The target was the bacterial ribosome hibernation promoting factor.

Target sequence: MDVKLHGKNYQFDERLAEAARAKVSKAARFFNGISSADVEIVKEMNRRVTDPFRVEITSRAAGSTVRVEAAGPTAEAALDIATEKFGIQLRRLKERLIDRSRRGREKRLNTASKDDEEEPSGPLIVRVKQFVMKPMTPEEAALQMEMLGHGFFFFQNAEGDRPSVLYRRRDGSYGLIEPA

Starting binder sequence: GPEELAQLLLGFYRELQEIEDDPEEILRQVNEFLDQAMLYVKVMVKDEEEREEMFDNLMDAFEQIEEALENQ

Predicted complex (target, then binder):
Amino acid sequence: MDVKLHGKNYQFDERLAEAARAKVSKAARFFNGISSADVEIVKEMNRRVTDPFRVEITSRAAGSTVRVEAAGPTAEAALDIATEKFGIQLRRLKERLIDRSRRGREKRLNTASKDDEEEPSGPLIVRVKQFVMKPMTPEEAALQMEMLGHGFFFFQNAEGDRPSVLYRRRDGSYGLIEPA
Amino acid sequence: GPEELAQLLLGFYRELQEIEDDPEEILRQVNEFLDQAMLYVKVMVKDEEEREEMFDNLMDAFEQIEEALENQ
Repeated sequence: MDVKLHGKNYQFDERLAEAARAKVSKAARFFNGISSADVEIVKEMNRRVTDPFRVEITSRAAGSTVRVEAAGPTAEAALDIATEKFGIQLRRLKERLIDRSRRGREKRLNTASKDDEEEPSGPLIVRVKQFVMKPMTPEEAALQMEMLGHGFFFFQNAEGDRPSVLYRRRDGSYGLIEPA
Repeated sequence: GPEELAQLLLGFYRELQEIEDDPEEILRQVNEFLDQAMLYVKVMVKDEEEREEMFDNLMDAFEQIEEALENQ
């Protein structure tokens, strides 16, 4: 698979370029009819942006254009999320194409071969430096939200140890949304 | 739960509709939330099977939101 890399305000080093090609190719490995993909990384110059790296992946698949984008705090994080989205969109496109050809007949689900090659990947440098969301209180999140000028703030809530969203309501107060 | 973040995304969408009138801005913020939620899953959820389920649920919720905004 041919993966073309483009940078805007960003220059790929060899390691990231190799990772981008590998991740995109892996995400597309079970979709027939993809021969190439374009990967663009853009670095936002505004220092106040929480997720200054944006990755966009575009490819042609089955006569359609598949385009995904993601932002992240590092180029690696944005690439990881973008390739995850890309793989999911390709699987969904494939399922839509299969459903169109099988319309009118219930498909008995085949047990998947469960052996995806879960080879224990090795490891050379499997020390993914942790990218860890530090817990914070809603009060700290409100300060971050105001300093960044954001309308909402996703965070790990230290009060209950769960993902939460703080947002500004129309009357100027804050709303907090949490899982049940 | 594997639906936890998808429900959070849907809840955020509903609250955002109360304070933002522009569908393009709503979609922009929802997509920003989606990216942060997916990164959260990648960092905080260790079980690969659970991660995949959470990603799928998030993408389902996002597509529901896109569809709803198109019908407005």

All structures and binding outcomes described here were computed, not measured.

The first mutant changed binder Phe12 to Tyr and Phe33 to Met. Both rings had rested on target Phe152 and Val165, and Phe33 also on Phe154. Following these substitutions, predicted binding was essentially unaltered. Both replacements kept those contacts and Tyr12 added Ile177, suggesting that this hydrophobic patch accepted several side-chain shapes. The starting design remained the parent, to be replaced only when a mutant improved on it.

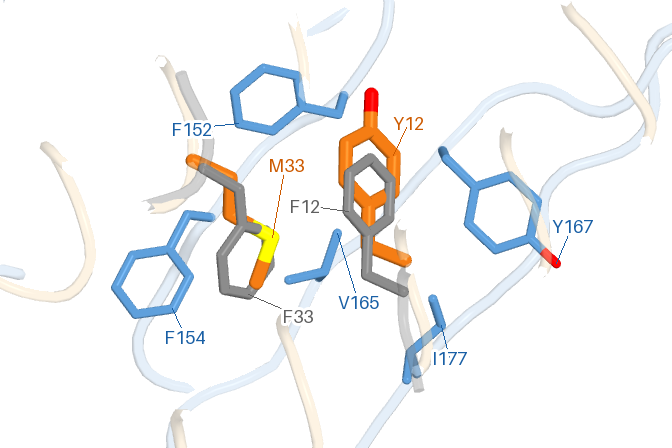
Phe12 to Tyr and Phe33 to Met, with old side chains gray, new ones orange, and target residues including Phe152, Phe154 and Val165 blue. Only one of the repeated predictions is pictured each time, with dashes for its possible hydrogen bonds; the text goes by what most predictions agree on, which may be fewer bonds.

Next came Glu15 to Gln, Tyr40 to His and Asp60 to Asn. Glu15 and Asp60 had formed salt bridges with target Arg169 and Arg92, respectively, while Tyr40 lay against Met133, Phe154, Gln156 and Pro163. In this variant, modelled recognition about equalled the parent's. His40 kept only Phe154, but Gln15 retained a hydrogen bond to target Tyr167 and Asn60 made one to Arg92, so neither charge seemed essential.

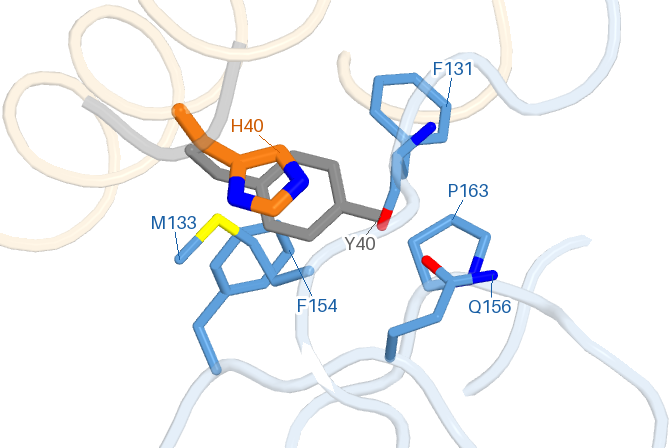
Tyr40 to His beside target Met133, Phe154, Gln156 and Pro163.

Glu4 to Lys, Glu32 to Asp and Asp35 to Ala were made together. Glu4 had touched target Pro179, and Glu32 target Phe152; Asp35 had hydrogen-bonded to the target's Ala71 backbone and paired with Lys85. The predicted consequence was weakened binding, with no reliable placement of the binder. Alanine can make neither of Asp35's polar interactions, a plausible cause, though the other substitutions may have contributed.

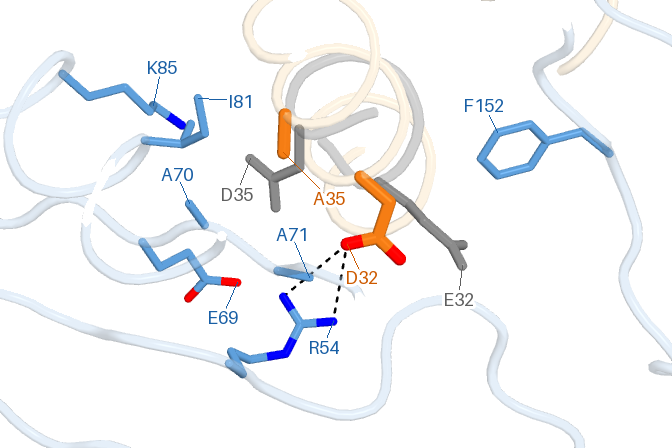
Asp35 to Ala and Glu32 to Asp, with target Ala71, Lys85 and Phe152.

Binder Phe55, which lay against target Glu84 and Ile88, was changed to Tyr. Following this substitution, computed binding was much the same. The ring kept both neighbours, and the hydroxyl apparently found nothing useful to do.

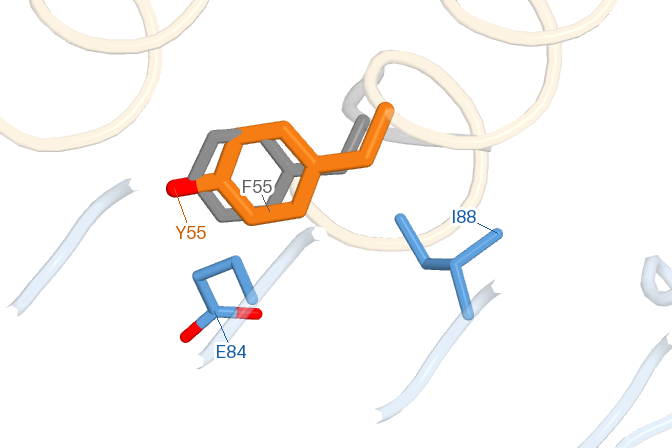
Phe55 to Tyr beside target Glu84 and Ile88.

Glu4 to Tyr and Gln36 to Ser altered residues that had touched target Pro179 and Phe154, respectively. In this mutant, predicted recognition was poorer than in the parent. The complex was too uncertain for its contacts to explain why.

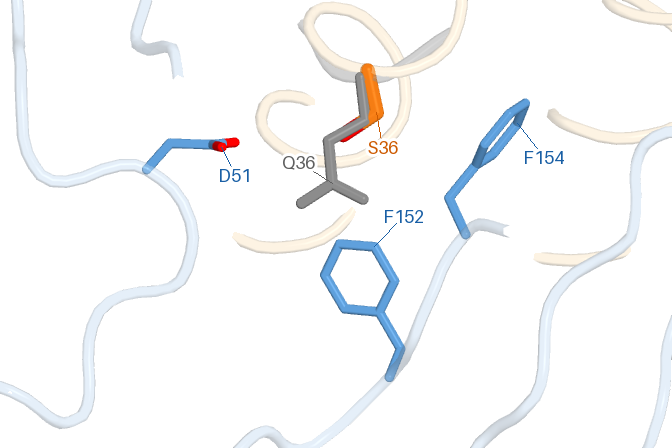
Gln36 to Ser, with target Asp51, Phe152 and Phe154.

Asn31 to Ser was paired with Gln36 to Gly. Asn31 had only grazed target Glu69 and Lys85, while Gln36 leaned on Phe154. The modelled result was preserved binding. Ser31 made no lasting contact and Gly36 scarcely reached Phe154. The glutamine side chain thus looked dispensable, casting some suspicion on the Glu4 substitution in the preceding mutant.

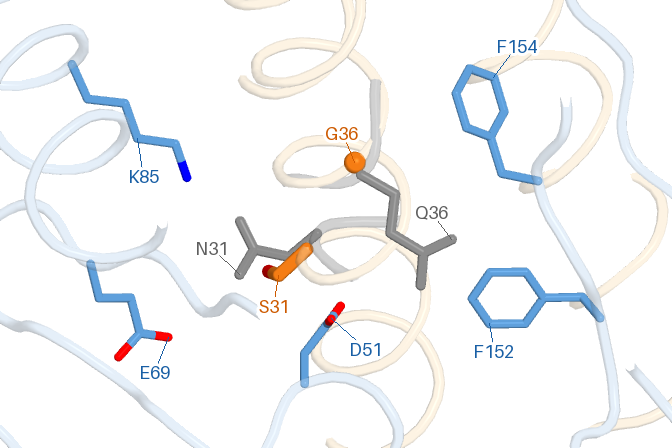
Gln36 to Gly and Asn31 to Ser, with target Glu69, Lys85 and Phe154.

Phe12 to Ser removed the binder ring that sat on target Phe152 and Val165. Following this change, predicted binding was about the same. Ser12 still touched Phe152, and binder Leu16 now joined it there, perhaps making up for the missing ring.

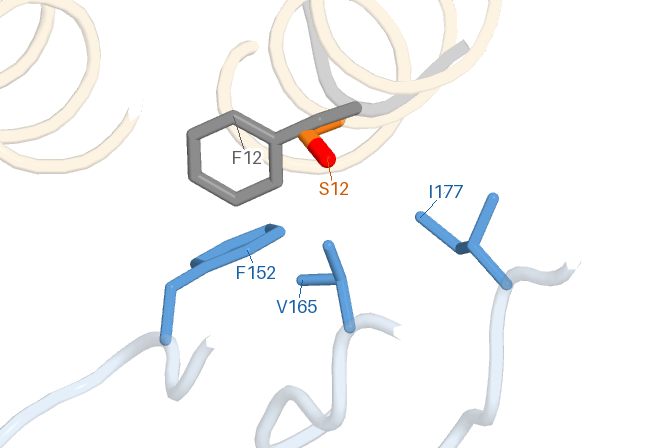
Phe12 to Ser, with target Phe152, Val165 and Ile177.

Another mutant combined Glu18 to Asp, Glu20 to Thr and Glu48 to Pro. Glu18 had made a backbone hydrogen bond with target Arg170, which Glu20 brushed, and Glu48 had sat near the like-charged target Glu118. Computed recognition was on a par with the parent's. The like-charge pairing disappeared, but so did most contact with Arg170, including binder Asp21's salt bridge. These effects may have been small or may have cancelled.

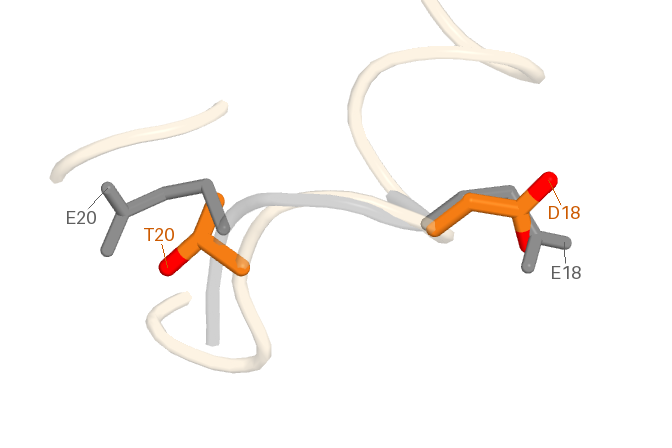
Glu18 to Asp and Glu20 to Thr on the binder.

Leu5 to Lys, Tyr40 to Trp and Glu63 to Lys followed. Leu5 and Tyr40 had shared target Phe154 and Pro163, and Glu63 had paired with Arg92. The consequence was weaker predicted binding, and no dependable pose emerged. A charge on a hydrophobic patch, a bulkier ring or a lysine facing an arginine could each have been responsible.

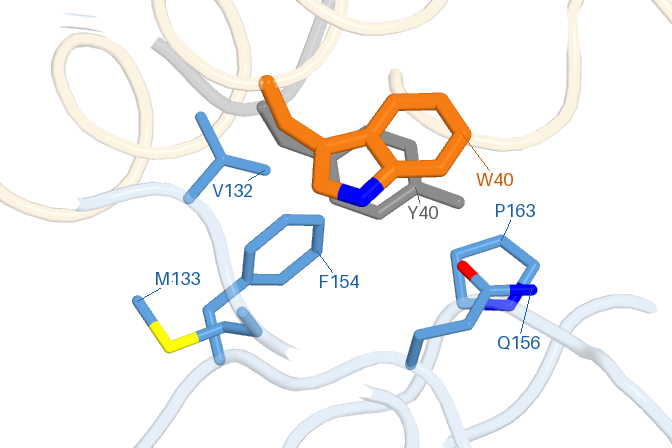
Tyr40 to Trp, with target Met133, Phe154, Gln156 and Pro163.

Binder Lys42, which lay against target Asp80, was changed to Phe. Following this substitution, predicted binding was enhanced, and the mutant became the parent. Phe42 kept the Asp80 contact and reached target Val128. The lysine had formed no salt bridge there, so the ring probably gained nonpolar contact at little cost.

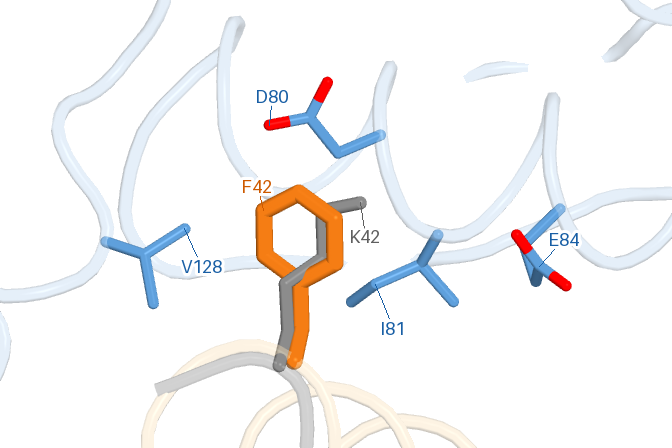
Lys42 to Phe, with target Asp80, Ile81, Glu84 and Val128.

On that background came Glu18 to Lys and Phe33 to Leu. Glu18 had made its backbone hydrogen bond with target Arg170, and Phe33 had covered Phe152, Phe154 and Val165. In this variant, modelled recognition improved over the parent, and both substitutions were kept. Leu33 held the same partners, while Lys18 only skimmed Arg170. The binder shifted, bringing its Leu8 onto target Phe154 and its Gln7 to the Ala180 backbone. The smaller leucine may have allowed this resettling, though it was not tested alone.

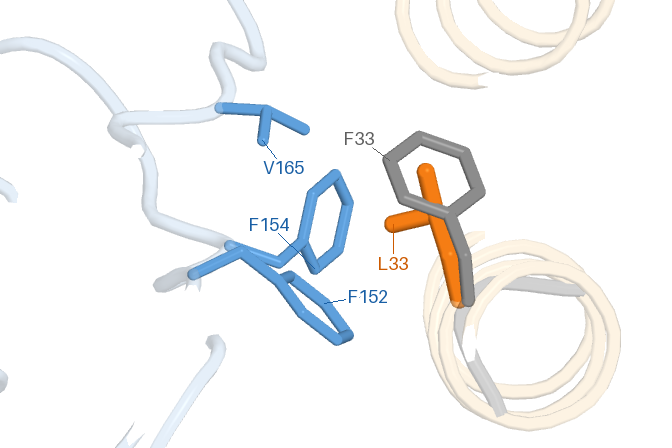
Phe33 to Leu, with the old binder laid onto the new pose beside target Phe152, Phe154 and Val165.

Leu39 to Phe was then combined with Glu52 to Gln. In the shifted parent, Leu39 had merely brushed target Ile88, and Glu52 had no regular partner. The predicted consequence was greatly strengthened binding, and this became the parent. The binder moved again: Phe39 settled against target Pro73, Ala77 and Ile125, Gln52 hydrogen-bonded to Glu84, and Asp35 regained a hydrogen bond to the target's Ala71 backbone. The ring plausibly filled a hydrophobic recess, while an amide suited an acidic neighbour better than a carboxylate had.

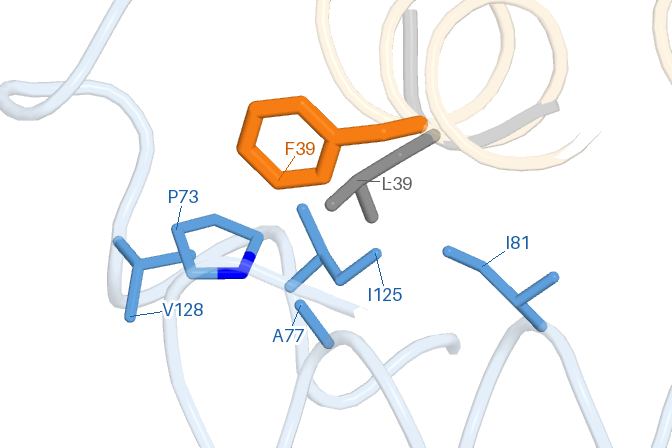
Leu39 to Phe, with the old binder laid onto the new pose beside target Pro73, Ala77 and Ile125.

Leu34 to His, Phe39 to Pro and Tyr40 to Arg all fell in the binder's second helix. Leu34 had touched target Lys85, Phe39 the Pro73 recess, and Tyr40 the surface around Met133 and Phe154. Following these substitutions, computed binding was reduced. The binder docked differently, with His34 on target Ile88 and neither Pro39 nor Arg40 steadily engaged. Losing both rings probably mattered, and proline may also have distorted the helix.

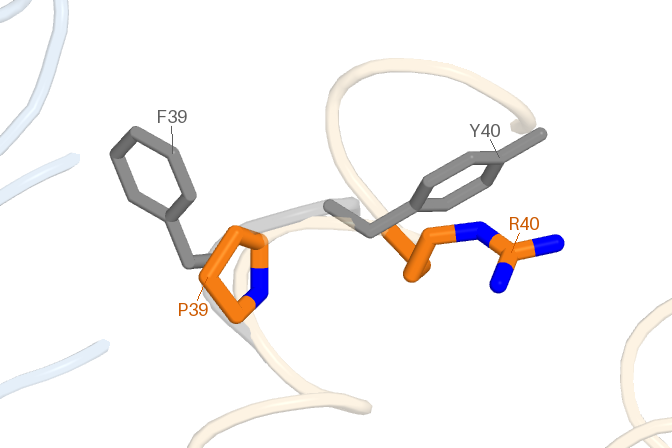
Phe39 to Pro and Tyr40 to Arg, with the old binder laid onto the new pose.

The next mutant carried Asp21 to Glu, Glu32 to Ile and Glu63 to Phe. Asp21 and Glu63 had formed salt bridges with target Arg170 and Arg92, respectively, and Glu32 had touched Phe152. Predicted recognition was better than the parent's, and all three were carried forward. Both bridges were lost, but Ile32 stayed on Phe152, and Phe63 spread across target Ile88, Gln89 and Arg92. Nonpolar packing at either site may have outweighed the ion pairs, which often contribute little when exposed to water.

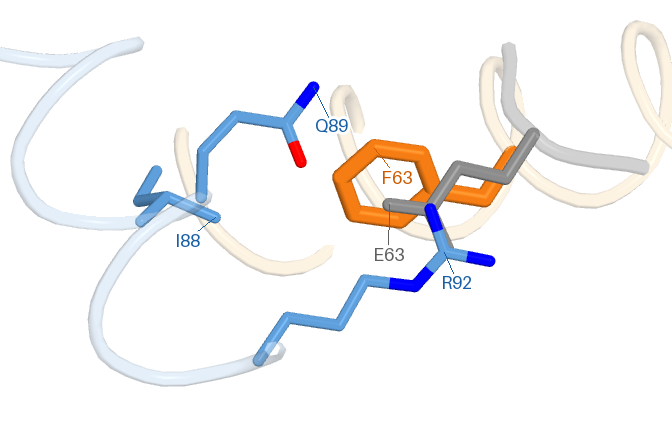
Glu63 to Phe beside target Ile88, Gln89 and Arg92.

Gln36 to Tyr, Phe39 to Val and Asp56 to Phe came next. Gln36 had touched target Phe154, Phe39 had contacted Pro73, Ala77, Ile125 and now Phe131, and Asp56 had paired with Arg91. The modelled consequence was severely weakened binding. Tyr36 added target Asp51 and Phe152, but Val39 reached only Pro73 and Ile81, and Phe56 hardly met Ile88. An underfilled recess, the lost salt bridge and extra bulk at position 36 were all possible causes.

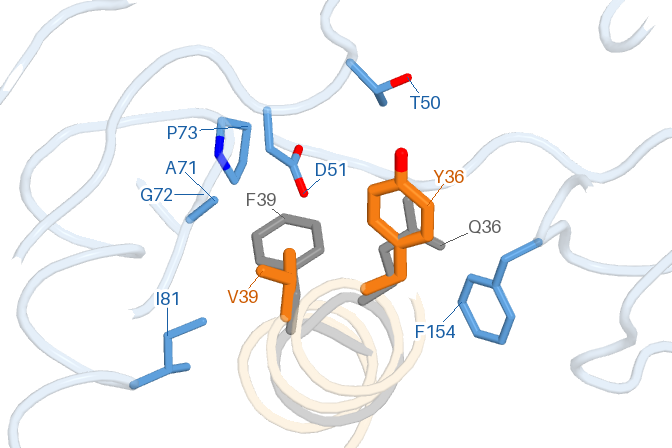
Phe39 to Val and Gln36 to Tyr, with target Asp51, Pro73, Ile81 and Phe154.

Gln7 to Ile and Ile19 to Val changed the binder's first helix, where Gln7 had lightly touched target Ala180 and Ile19 had rested on Arg170. Following these substitutions, predicted binding was reduced. Ile7 had no stable partner, Val19 kept Arg170, and binder Leu8 lost target Pro163. These modest differences did not clearly explain the decline.

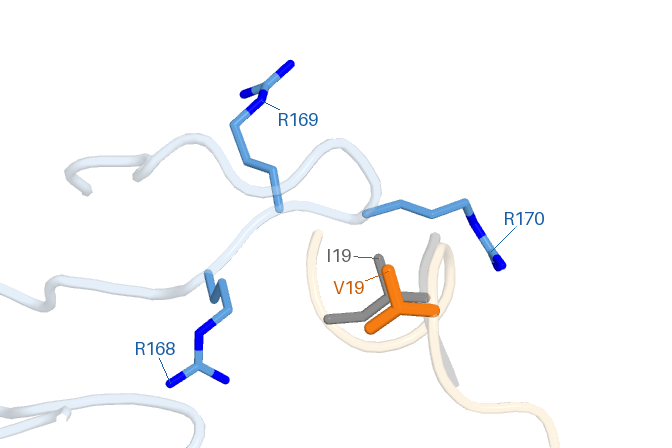
Ile19 to Val beside target Arg168, Arg169 and Arg170.

Gln36 to Tyr appeared again, now with Phe42 to Tyr. In the parent, Gln36 touched target Phe154, and Phe42 lay among Asp80, Ile81, Pro123 and Ile125. In this variant, computed recognition was far poorer. Tyr42 retained only Asp80, perhaps because its hydroxyl fitted badly among nonpolar neighbours. Tyr36 again added target Asp51 and Phe152, while binder Tyr40 lost Met133 and Leu8 lost Pro163. Both mutants bearing Tyr36 fared very badly, so Tyr42 could not take sole blame.

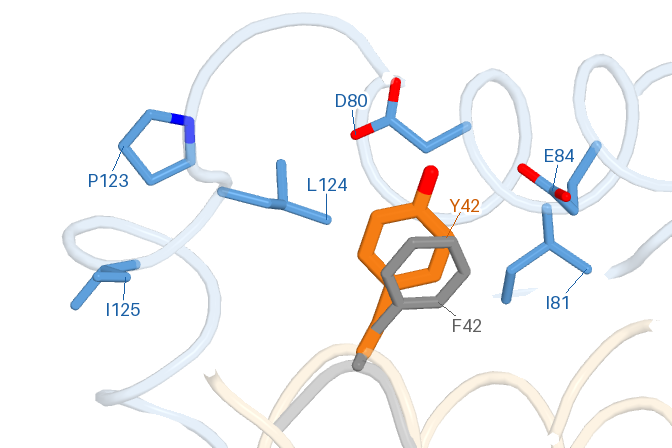
Phe42 to Tyr, with target Asp80, Ile81, Pro123 and Ile125.

Phe42 to Arg and Phe55 to Glu replaced the binder ring beside target Ile81 and Ile125 and the one on Glu84. The predicted consequence was much weaker binding. The binder shifted, leaving Arg42 in faint contact with target Leu97 and Ile98, Glu55 on Ile98, and Asp35 without its bond to target Ala71. Lost hydrophobic packing and repulsion between Glu55 and target Glu84 may both have displaced it.

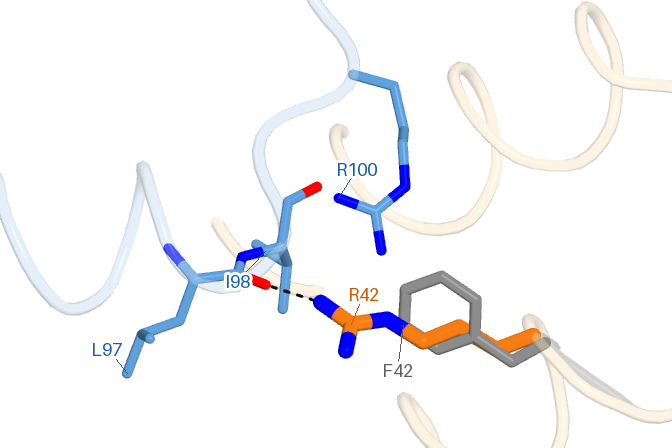
Phe42 to Arg, with the old binder laid onto the new pose beside target Leu97, Ile98 and Arg100.

The best design overall carried Glu18 to Lys, Asp21 to Glu, Glu32 to Ile, Phe33 to Leu, Leu39 to Phe, Lys42 to Phe, Glu52 to Gln and Glu63 to Phe. It was predicted to bind far better than the starting design, through a confidently modelled interface.

Final binder sequence: GPEELAQLLLGFYRELQKIEEDPEEILRQVNILLDQAMFYVFVMVKDEEERQEMFDNLMDAFFQIEEALENQ

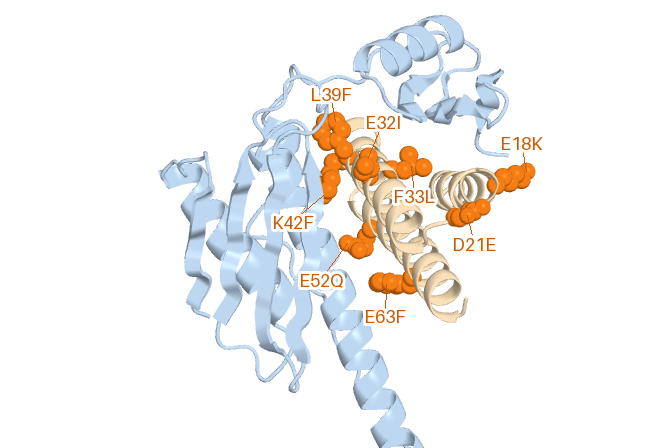
The whole final complex, with the target pale blue, the binder pale orange and side chains that differ from the start as orange spheres.

The predictions favored a binder whose second helix carried the interface with large nonpolar side chains: Phe39 against target Pro73, Ala77, Ile125 and Phe131, and Phe42 against Asp80, Ile81, Pro123 and Ile125. They also favored aliphatic residues at binder positions 32 and 33 over target Phe152 and, on the third helix, an amide at 52 facing Glu84 and a ring at 63 beside Ile88. Of these gains, only that from Phe42 was isolated. The best design retained Leu5, Leu8 and Tyr40 around target Phe154 and Pro163, and Asp35 as a polar anchor to target Ala71 and Lys85.

Binder position 12 tolerated Tyr or Ser, position 55 took Phe or Tyr, and several salt bridges to target arginines appeared expendable. The changes to avoid, all inferred from combined substitutions, were Val or Pro at 39, Tyr or Arg at 42, Tyr at 36, Trp or Arg at 40, an acid at 55, and loss of Glu4, Leu5, Asp35 or Asp56.